User: The target is the chloroplastic photosynthetic NDH subunit of lumenal location 1, from Mesangiospermae.

Target sequence: MKRRWMLVATGALVSGLLHSTSASAEGVPDNYRAFVDYEDGYSYYYPSDWRDFDFLGHDSAFKDRFAALQHVRVCFIPTDKKDIRDLGPMEEAIFDLVKDVYAAPTQVPTIYEMQERTIDGKNYWTFEYELTLPSFSRTAFATIAIGNGRYYTLVVGANERRWTRVRSKLKVVADSFRMLDI

Starting minibinder: MIDFKFSAKTAEELMREVAAAIRKYLAANGGSREGSMRFAEEVQKRSDNPEARKIGYQLLWDNL

Backbone model:
Amino acid sequence: MKRRWMLVATGALVSGLLHSTSASAEGVPDNYRAFVDYEDGYSYYYPSDWRDFDFLGHDSAFKDRFAALQHVRVCFIPTDKKDIRDLGPMEEAIFDLVKDVYAAPTQVPTIYEMQERTIDGKNYWTFEYELTLPSFSRTAFATIAIGNGRYYTLVVGANERRWTRVRSKLKVVADSFRMLDI
Amino acid sequence: MIDFKFSAKTAEELMREVAAAIRKYLAANGGSREGSMRFAEEVQKRSDNPEARKIGYQLLWDNL
Repeated sequence: MKRRWMLVATGALVSGLLHSTSASAEGVPDNYRAFVDYEDGYSYYYPSDWRDFDFLGHDSAFKDRFAALQHVRVCFIPTDKKDIRDLGPMEEAIFDLVKDVYAAPTQVPTIYEMQERTIDGKNYWTFEYELTLPSFSRTAFATIAIGNGRYYTLVVGANERRWTRVRSKLKVVADSFRMLDI
Repeated sequence: MIDFKFSAKTAEELMREVAAAIRKYLAANGGSREGSMRFAEEVQKRSDNPEARKIGYQLLWDNL
């Protein structure tokens, strides 16, 4: 992936006197920072006390310093589709995606809500889902969108026991995802 | 038996093809996180499709 760009955003730019610590850009909510990737064409907010990490197969990721299950990750794959609506009716497409792709064979998926948002002529699908095992569950928001010849996926999740407490914070992350024209 | 040959023409179909393969793999080999990691490593070794190799890591569950 664009591992070199992530390192430049976190490592190399730091070395350059980069007061550029302007990761807390204008319009960003208090206690969040913006991650912006102009090369790969997307941005999102993450809690300012989270730190970056390498997540295989993903373009960017940030996690809480202490609760490692609280993290955000973004990946993308190429597509010839132009818009997320090209996947078909939203509810059916999201249900099939969670059931057939996101859930492991031993996990029972539950979807709590789905939402389409149209921002600057671009469509974004955000949904809340839980994947249940006999011994524990994981709950997350996902935002998916198509643009720039790419199918983008953001996932931000936590342990289900903490979910009620952190849900609002993580929803800010999920709702902040934006595609940037490249 | 999984042969790790992924031939779907679109990225979305490829994602579903890889997901179906990982489901088969986990049914035979158990686990979710550890099995998913082993599956992704097998795709790295045995698939000549670079997008399938990437997708294999993207489908890891219980990461961190």

Expert: All structures and outcomes here are computed predictions, not measurements, and real binding may differ.

User: What happens to binding with the binder swaps E12R and K54D? E12 grazes target T79, K81 and L87, while K54 hydrogen-bonds to the backbone of target F76.

Expert: Predicted binding drops sharply, and no reliable pose emerges. Reversing the charge at 54 may cost that backbone bond, but either swap could be responsible. The starting design remains the running best.

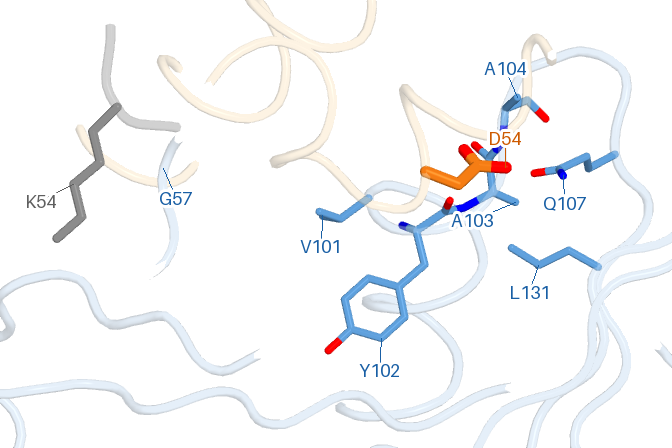
Binder K54D laid onto the earlier pose, with the old side chain gray, the new one orange and target residues, including G57, V101 and Y102, blue. Here and below, any dashes link polar atoms that lie close in one sampled model; the discussion ignores those that don't recur across predictions.

User: Binder E51 rests against target P78, and D62 forms a salt bridge with target R138. Is my colleague right that E51A with D62T binds more poorly?

Expert: No, it is predicted to bind more strongly and becomes the running best. A51 packs against target I77, while T62 hydrogen-bonds to target R73 and touches Y102. Binder M15 also gains target L97, and binder K54 gains target I77 and a salt bridge with D59. The smaller, uncharged pair may let the helix settle more snugly.

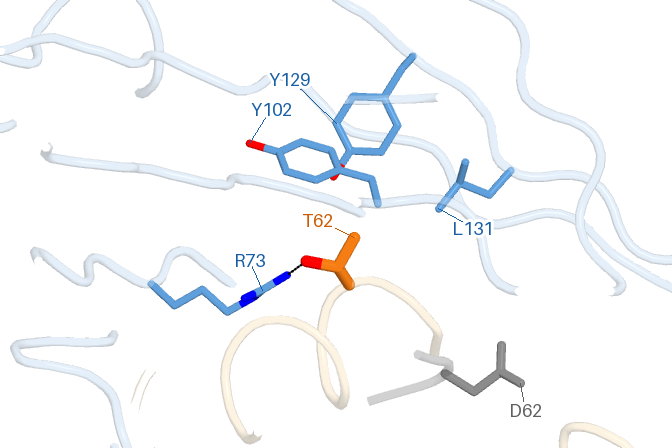
Binder D62T near target R73 and Y102, with the old binder laid onto the new pose.

User: Does L26I with I55P weaken the interaction? Binder L26 brushes target P105, and I55 sits against target I77.

Expert: Yes, the modelled interaction is far weaker, with no dependable placement. Proline probably disrupts the binder's third helix, although L26I may contribute.

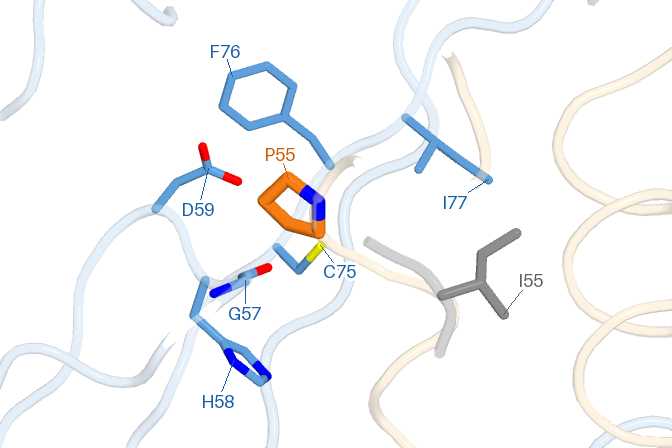
Binder I55P laid onto the earlier pose, near target C75, F76 and I77.

User: Can R23A with K54A out-bind the running best? Binder R23 bonds to the target backbone at K99, D100 and A103 and touches P105. Binder K54 pairs with target D59, bonds to F76 and contacts C75 and I77.

Expert: No, it is predicted to fall far short. A23 keeps only target P105, and A54 just skims target G57 and I77. Alanine has neither the reach nor the charge for those polar contacts, which likely explains the loss.

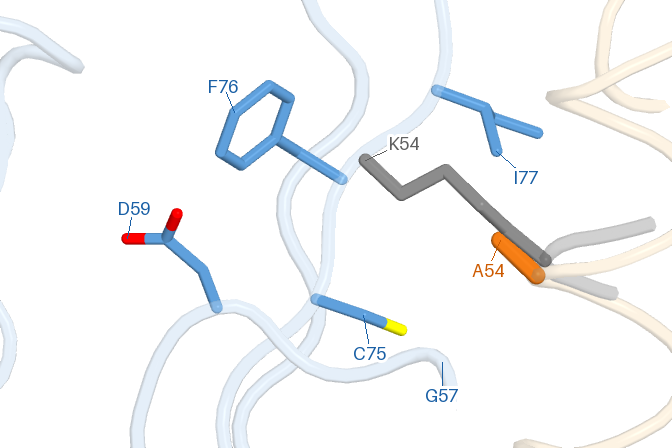
Binder K54A beside target D59, F76 and I77.

User: Does E12R with A19G give better affinity than the running best? Binder E12 lies against target K81 and L87, and A19 against target V101.

Expert: No, predicted affinity is about equal, so neither swap is kept. R12 touches target L87 and bonds to its backbone, G19 hardly reaches target D100 and V101, and binder L59 gains target Y102. Small gains and losses may cancel. Since E12R is tolerated here, K54D looks the likelier cause of the first variant's drop.

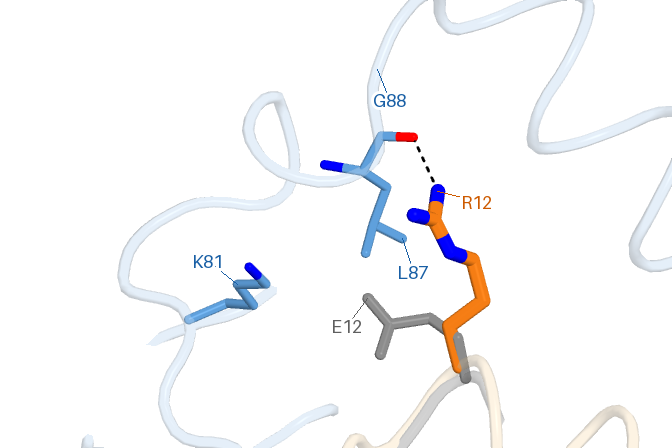
Binder E12R beside target K81 and L87.

User: Report the expected outcome of A19L with Q58N. Binder A19 contacts target V101, and Q58 lightly touches target H58, R73, C75 and T153.

Expert: Binding is likely to be severely impaired relative to the running best, and no convincing complex is predicted. Leucine may be too bulky beside target V101, though its effect cannot be separated from that of Q58N.

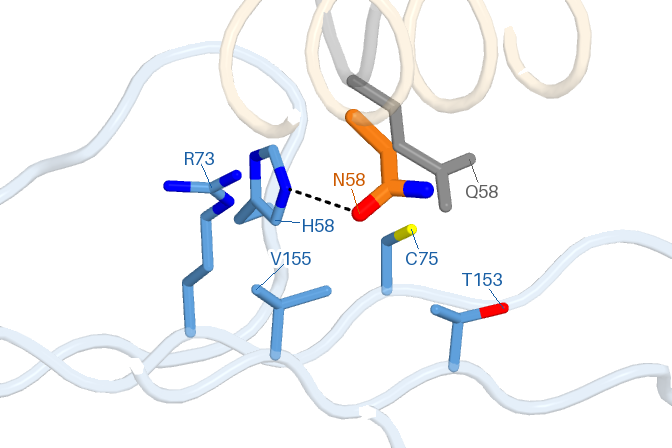
Binder Q58N near target H58, R73 and C75.

User: What happens if I introduce A19N and N63S? Binder A19 meets target V101, while N63 touches target A104 and bonds to its backbone.

Expert: Expected binding decreases greatly, leaving the pose uncertain. Asparagine puts a larger, polar group against a hydrophobic valine, and serine may be too short for the backbone bond. Both larger residues at binder position 19 appear in poor variants, suggesting limited room.

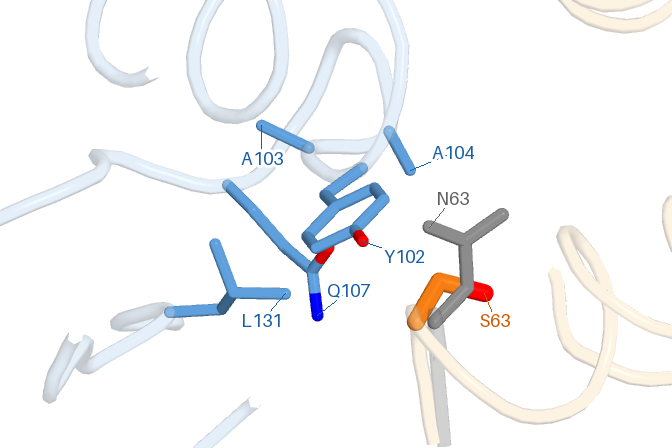
Binder N63S near target A103, A104 and Q107.

User: My colleague thinks Y57N with L59K binds more poorly than the running best. Is that so? Binder Y57 lies on target L56 and G57, and L59 on target V101.

Expert: Yes, the prediction is far poorer and offers no trustworthy pose. Plausibly, asparagine gives up aromatic packing on the target loop, while lysine brings a charge into a hydrophobic contact.

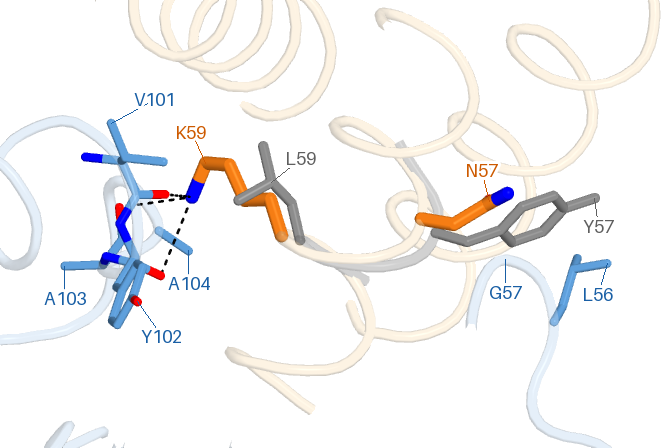
Binder Y57N and L59K near target L56, G57 and V101.

User: Does A11P with N63Q weaken the interaction? Binder A11 contacts target I77 and Y151, and N63 bonds to the backbone of target A104.

Expert: No, the predicted interaction tightens, making this the running best. P11 keeps both contacts and adds target T79. Q63 bonds to the backbones of target V101 and Y102, lies against A103 and A104, and bonds through its own backbone to Q107. Binder T10 now touches target K81, binder E12 trades its packing for a salt bridge with that lysine, and binder L59 gains target Y102. Glutamine's extra reach may suit this stretch of backbone, and proline often fits near the start of a helix, but neither swap can be credited alone.

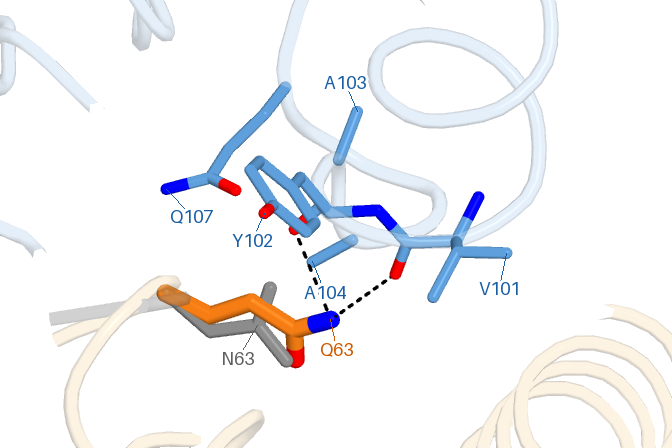
Binder N63Q beside target V101, Y102, A104 and Q107.

User: Can I55W with L64Q out-bind the running best? Binder I55 packs against target I77, and the backbone of L64 bonds to target R138.

Expert: No, computed binding falls far short, with no clear placement. Tryptophan probably overfills the space beside target I77, though L64Q may also matter.

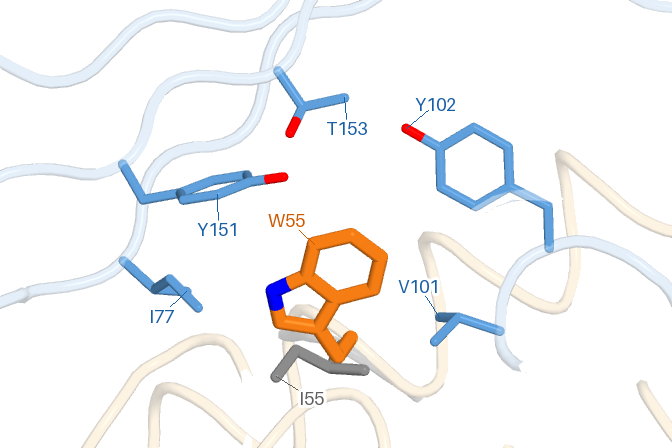
Binder I55W near target I77, V101 and Y151.

User: Does L59Y with L64I give better affinity? Binder L59 rests on target V101 and Y102, and L64 makes its backbone bond to target R138.

Expert: No, predicted affinity is much poorer. I64 keeps that bond, but Y59 only grazes target V101, A103, A104 and P105. Binder W61 loses its packing against target H58 and R73, and binder T62 loses its bond to R73. The larger tyrosine may push the helix out of position.

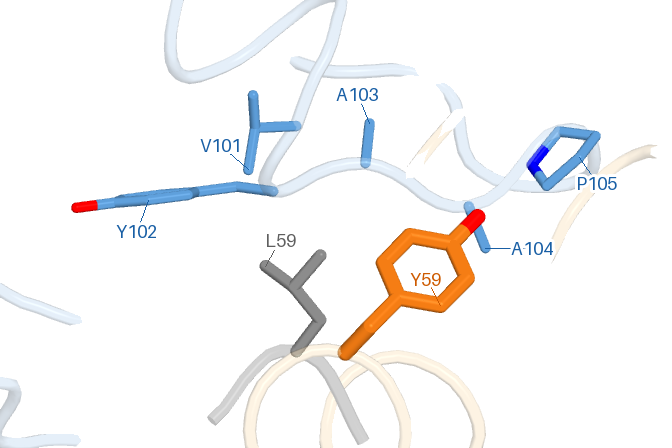
Binder L59Y beside target V101, Y102 and P105.

User: Report the expected outcome of L26G with T62L. Binder L26 skims target P105, while T62 bonds to target R73 and touches Y102.

Expert: Expected binding is heavily impaired. G26 makes no lasting contact, and L62 meets target Y102 and V155 without bonding to R73. Binder Q58 also loses its backbone bond to target R73, and binder L59 loses target Y102. Hydrophobic bulk seems a poor replacement for those bonds, and glycine may loosen the first helix.

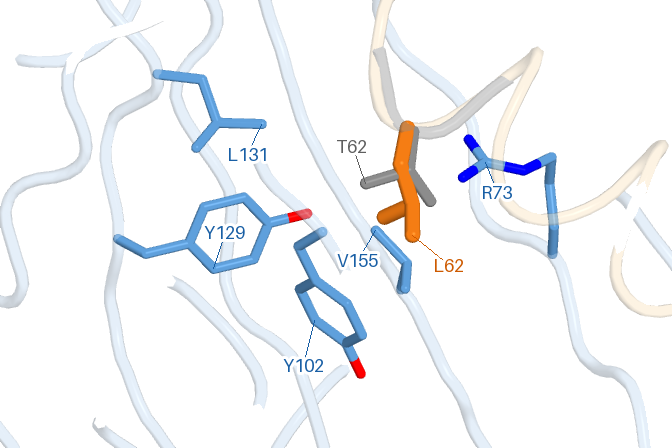
Binder T62L beside target R73, Y102 and V155.

User: What happens to binding with W61Q and L64D? Binder W61 packs against target F55, H58 and R73, with a backbone bond to R73. Binder L64 bonds to target R138.

Expert: Modelled binding decreases steeply. Q61 still touches target F55 and R73 and bonds to H71, but loses H58 and the backbone bond. D64 keeps its backbone bond to target R138 without adding a salt bridge. Binder L59 loses target Y102, and binder Q63 loses its bonds to target Y102 and Q107. The broad tryptophan ring may steady this end of the helix.

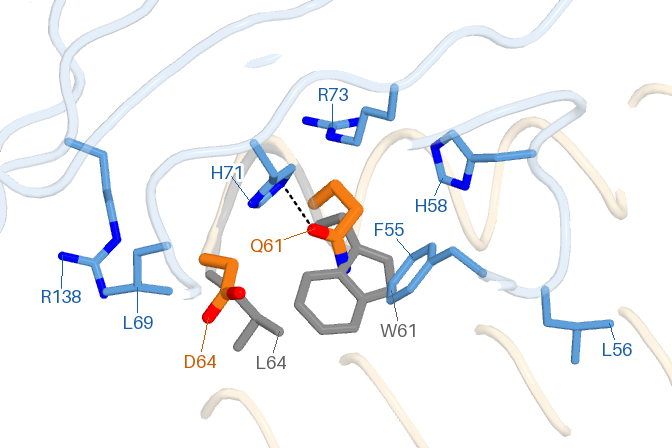
Binder W61Q and L64D near target F55, H58, H71, R73 and R138.

User: Is M15E with Q63L a poorer binder, as my colleague suspects? Binder M15 contacts target L97, V101 and Y151, and Q63 bonds to target V101, Y102 and Q107.

Expert: Yes, it is predicted to be far poorer, without a credible pose. Glutamate would put a charge on a hydrophobic patch, and leucine's side chain cannot hydrogen-bond. Either could account for the result.

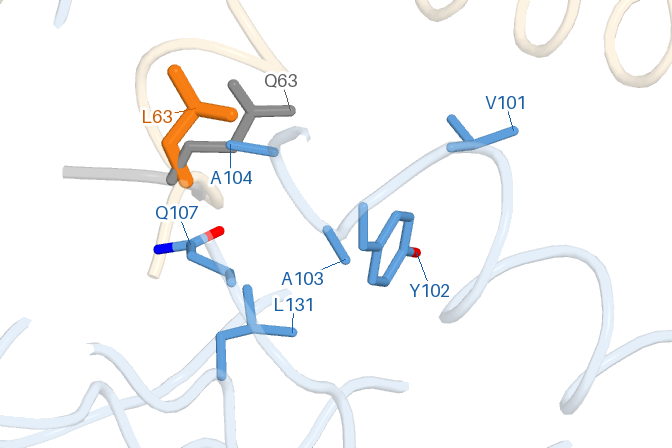
Binder Q63L laid onto the earlier pose, near target V101, Y102 and A104.

User: Does K54E with Q63I weaken the interaction? Binder K54 engages target D59, C75, F76 and I77, and Q63 engages target V101 through A104, plus Q107.

Expert: Yes, it greatly weakens the predicted interaction. E54 merely brushes target G57, and I63 keeps only target A104 and Q107. Binder Q58 gains target G57 and F76, but binder E12, M15 and A51 lose target K81, L97 and I77, respectively. Repulsion from target D59 and the missing glutamine amide are plausible causes.

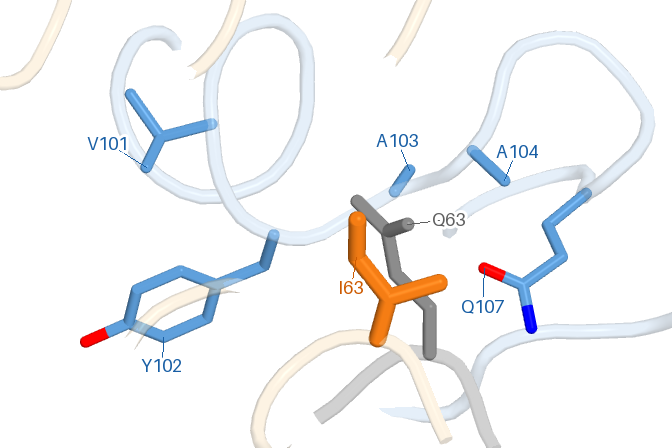
Binder Q63I beside target Y102, A104 and Q107.

User: Can E12D with L59Y out-bind the running best? Binder E12 forms a salt bridge with target K81, and L59 contacts target V101 and Y102.

Expert: No, it is expected to fall far short. D12 touches target L87 and loses the bridge, perhaps through its shorter reach. Y59 keeps both contacts, yet binder T62 again loses its bond to target R73. That recurring loss suggests tyrosine disturbs its neighbours, although neither variant isolates it.

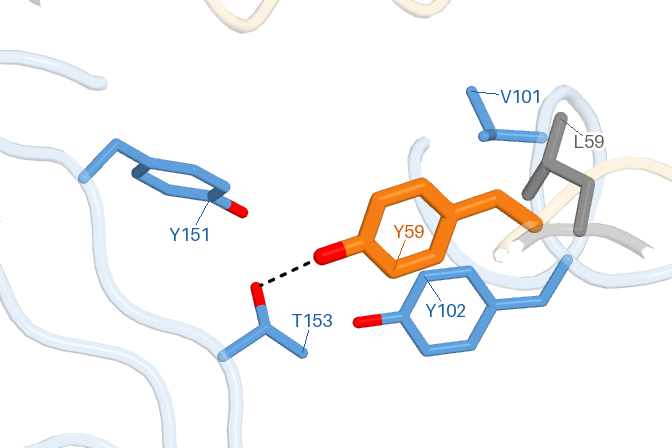
Binder L59Y beside target V101, Y102 and Y151.

User: Does E12V with Q58R give better affinity? Binder E12 pairs with target K81, and the backbone of Q58 bonds to target R73.

Expert: No, computed affinity is much poorer. V12 touches target L87 but cannot form the salt bridge. R58 contacts target H58, C75 and T153 and bonds to Y102, while binder L59 and W61 lose their packing against target Y102 and R73, respectively. Arginine may gain its contacts by crowding out others.

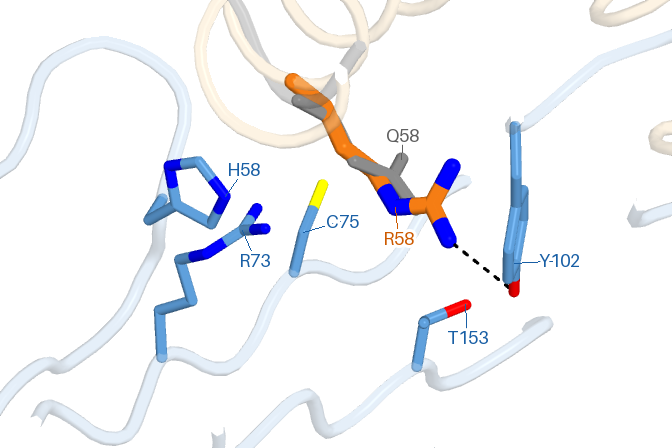
Binder Q58R beside target H58, R73, C75 and Y102.

User: Which design is best overall, and what does this target want?

Expert: The best carries A11P, E51A, D62T and N63Q. It is predicted to bind far better than the start, with a confidently modelled interface.

Its sequence: MIDFKFSAKTPEELMREVAAAIRKYLAANGGSREGSMRFAEEVQKRSDNPAARKIGYQLLWTQL

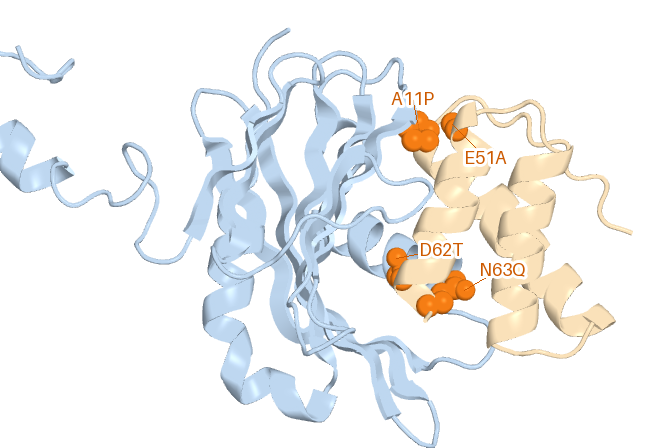
The final complex, with the target pale blue, the binder pale orange and side chains that differ from the start as orange spheres.

Because the swaps come in pairs, preferences at single positions are inferences. The predictions favor moderately sized hydrophobic side chains, binder P11, M15, I55 and L59, over the target patch of I77, L97, V101, Y102 and Y151, with small residues at binder 19 and 51. Aromatic binder Y57 and W61 cover the target loop from F55 to H58.

Around this packing, they favor complementary charges: binder K54 with target D59, binder E12 with target K81, and binder R16 with target D100. Binder T62 offers a small polar partner to target R73, while the longer binder R23 and Q63 hydrogen-bond to the target backbone.

They disfavor charge at binder 15 or 59, extra bulk at 19, 55, 58 or 59, proline within the third helix, loss of the lysine at 54 or the rings at 57 and 61, and purely hydrophobic side chains at 62 and 63.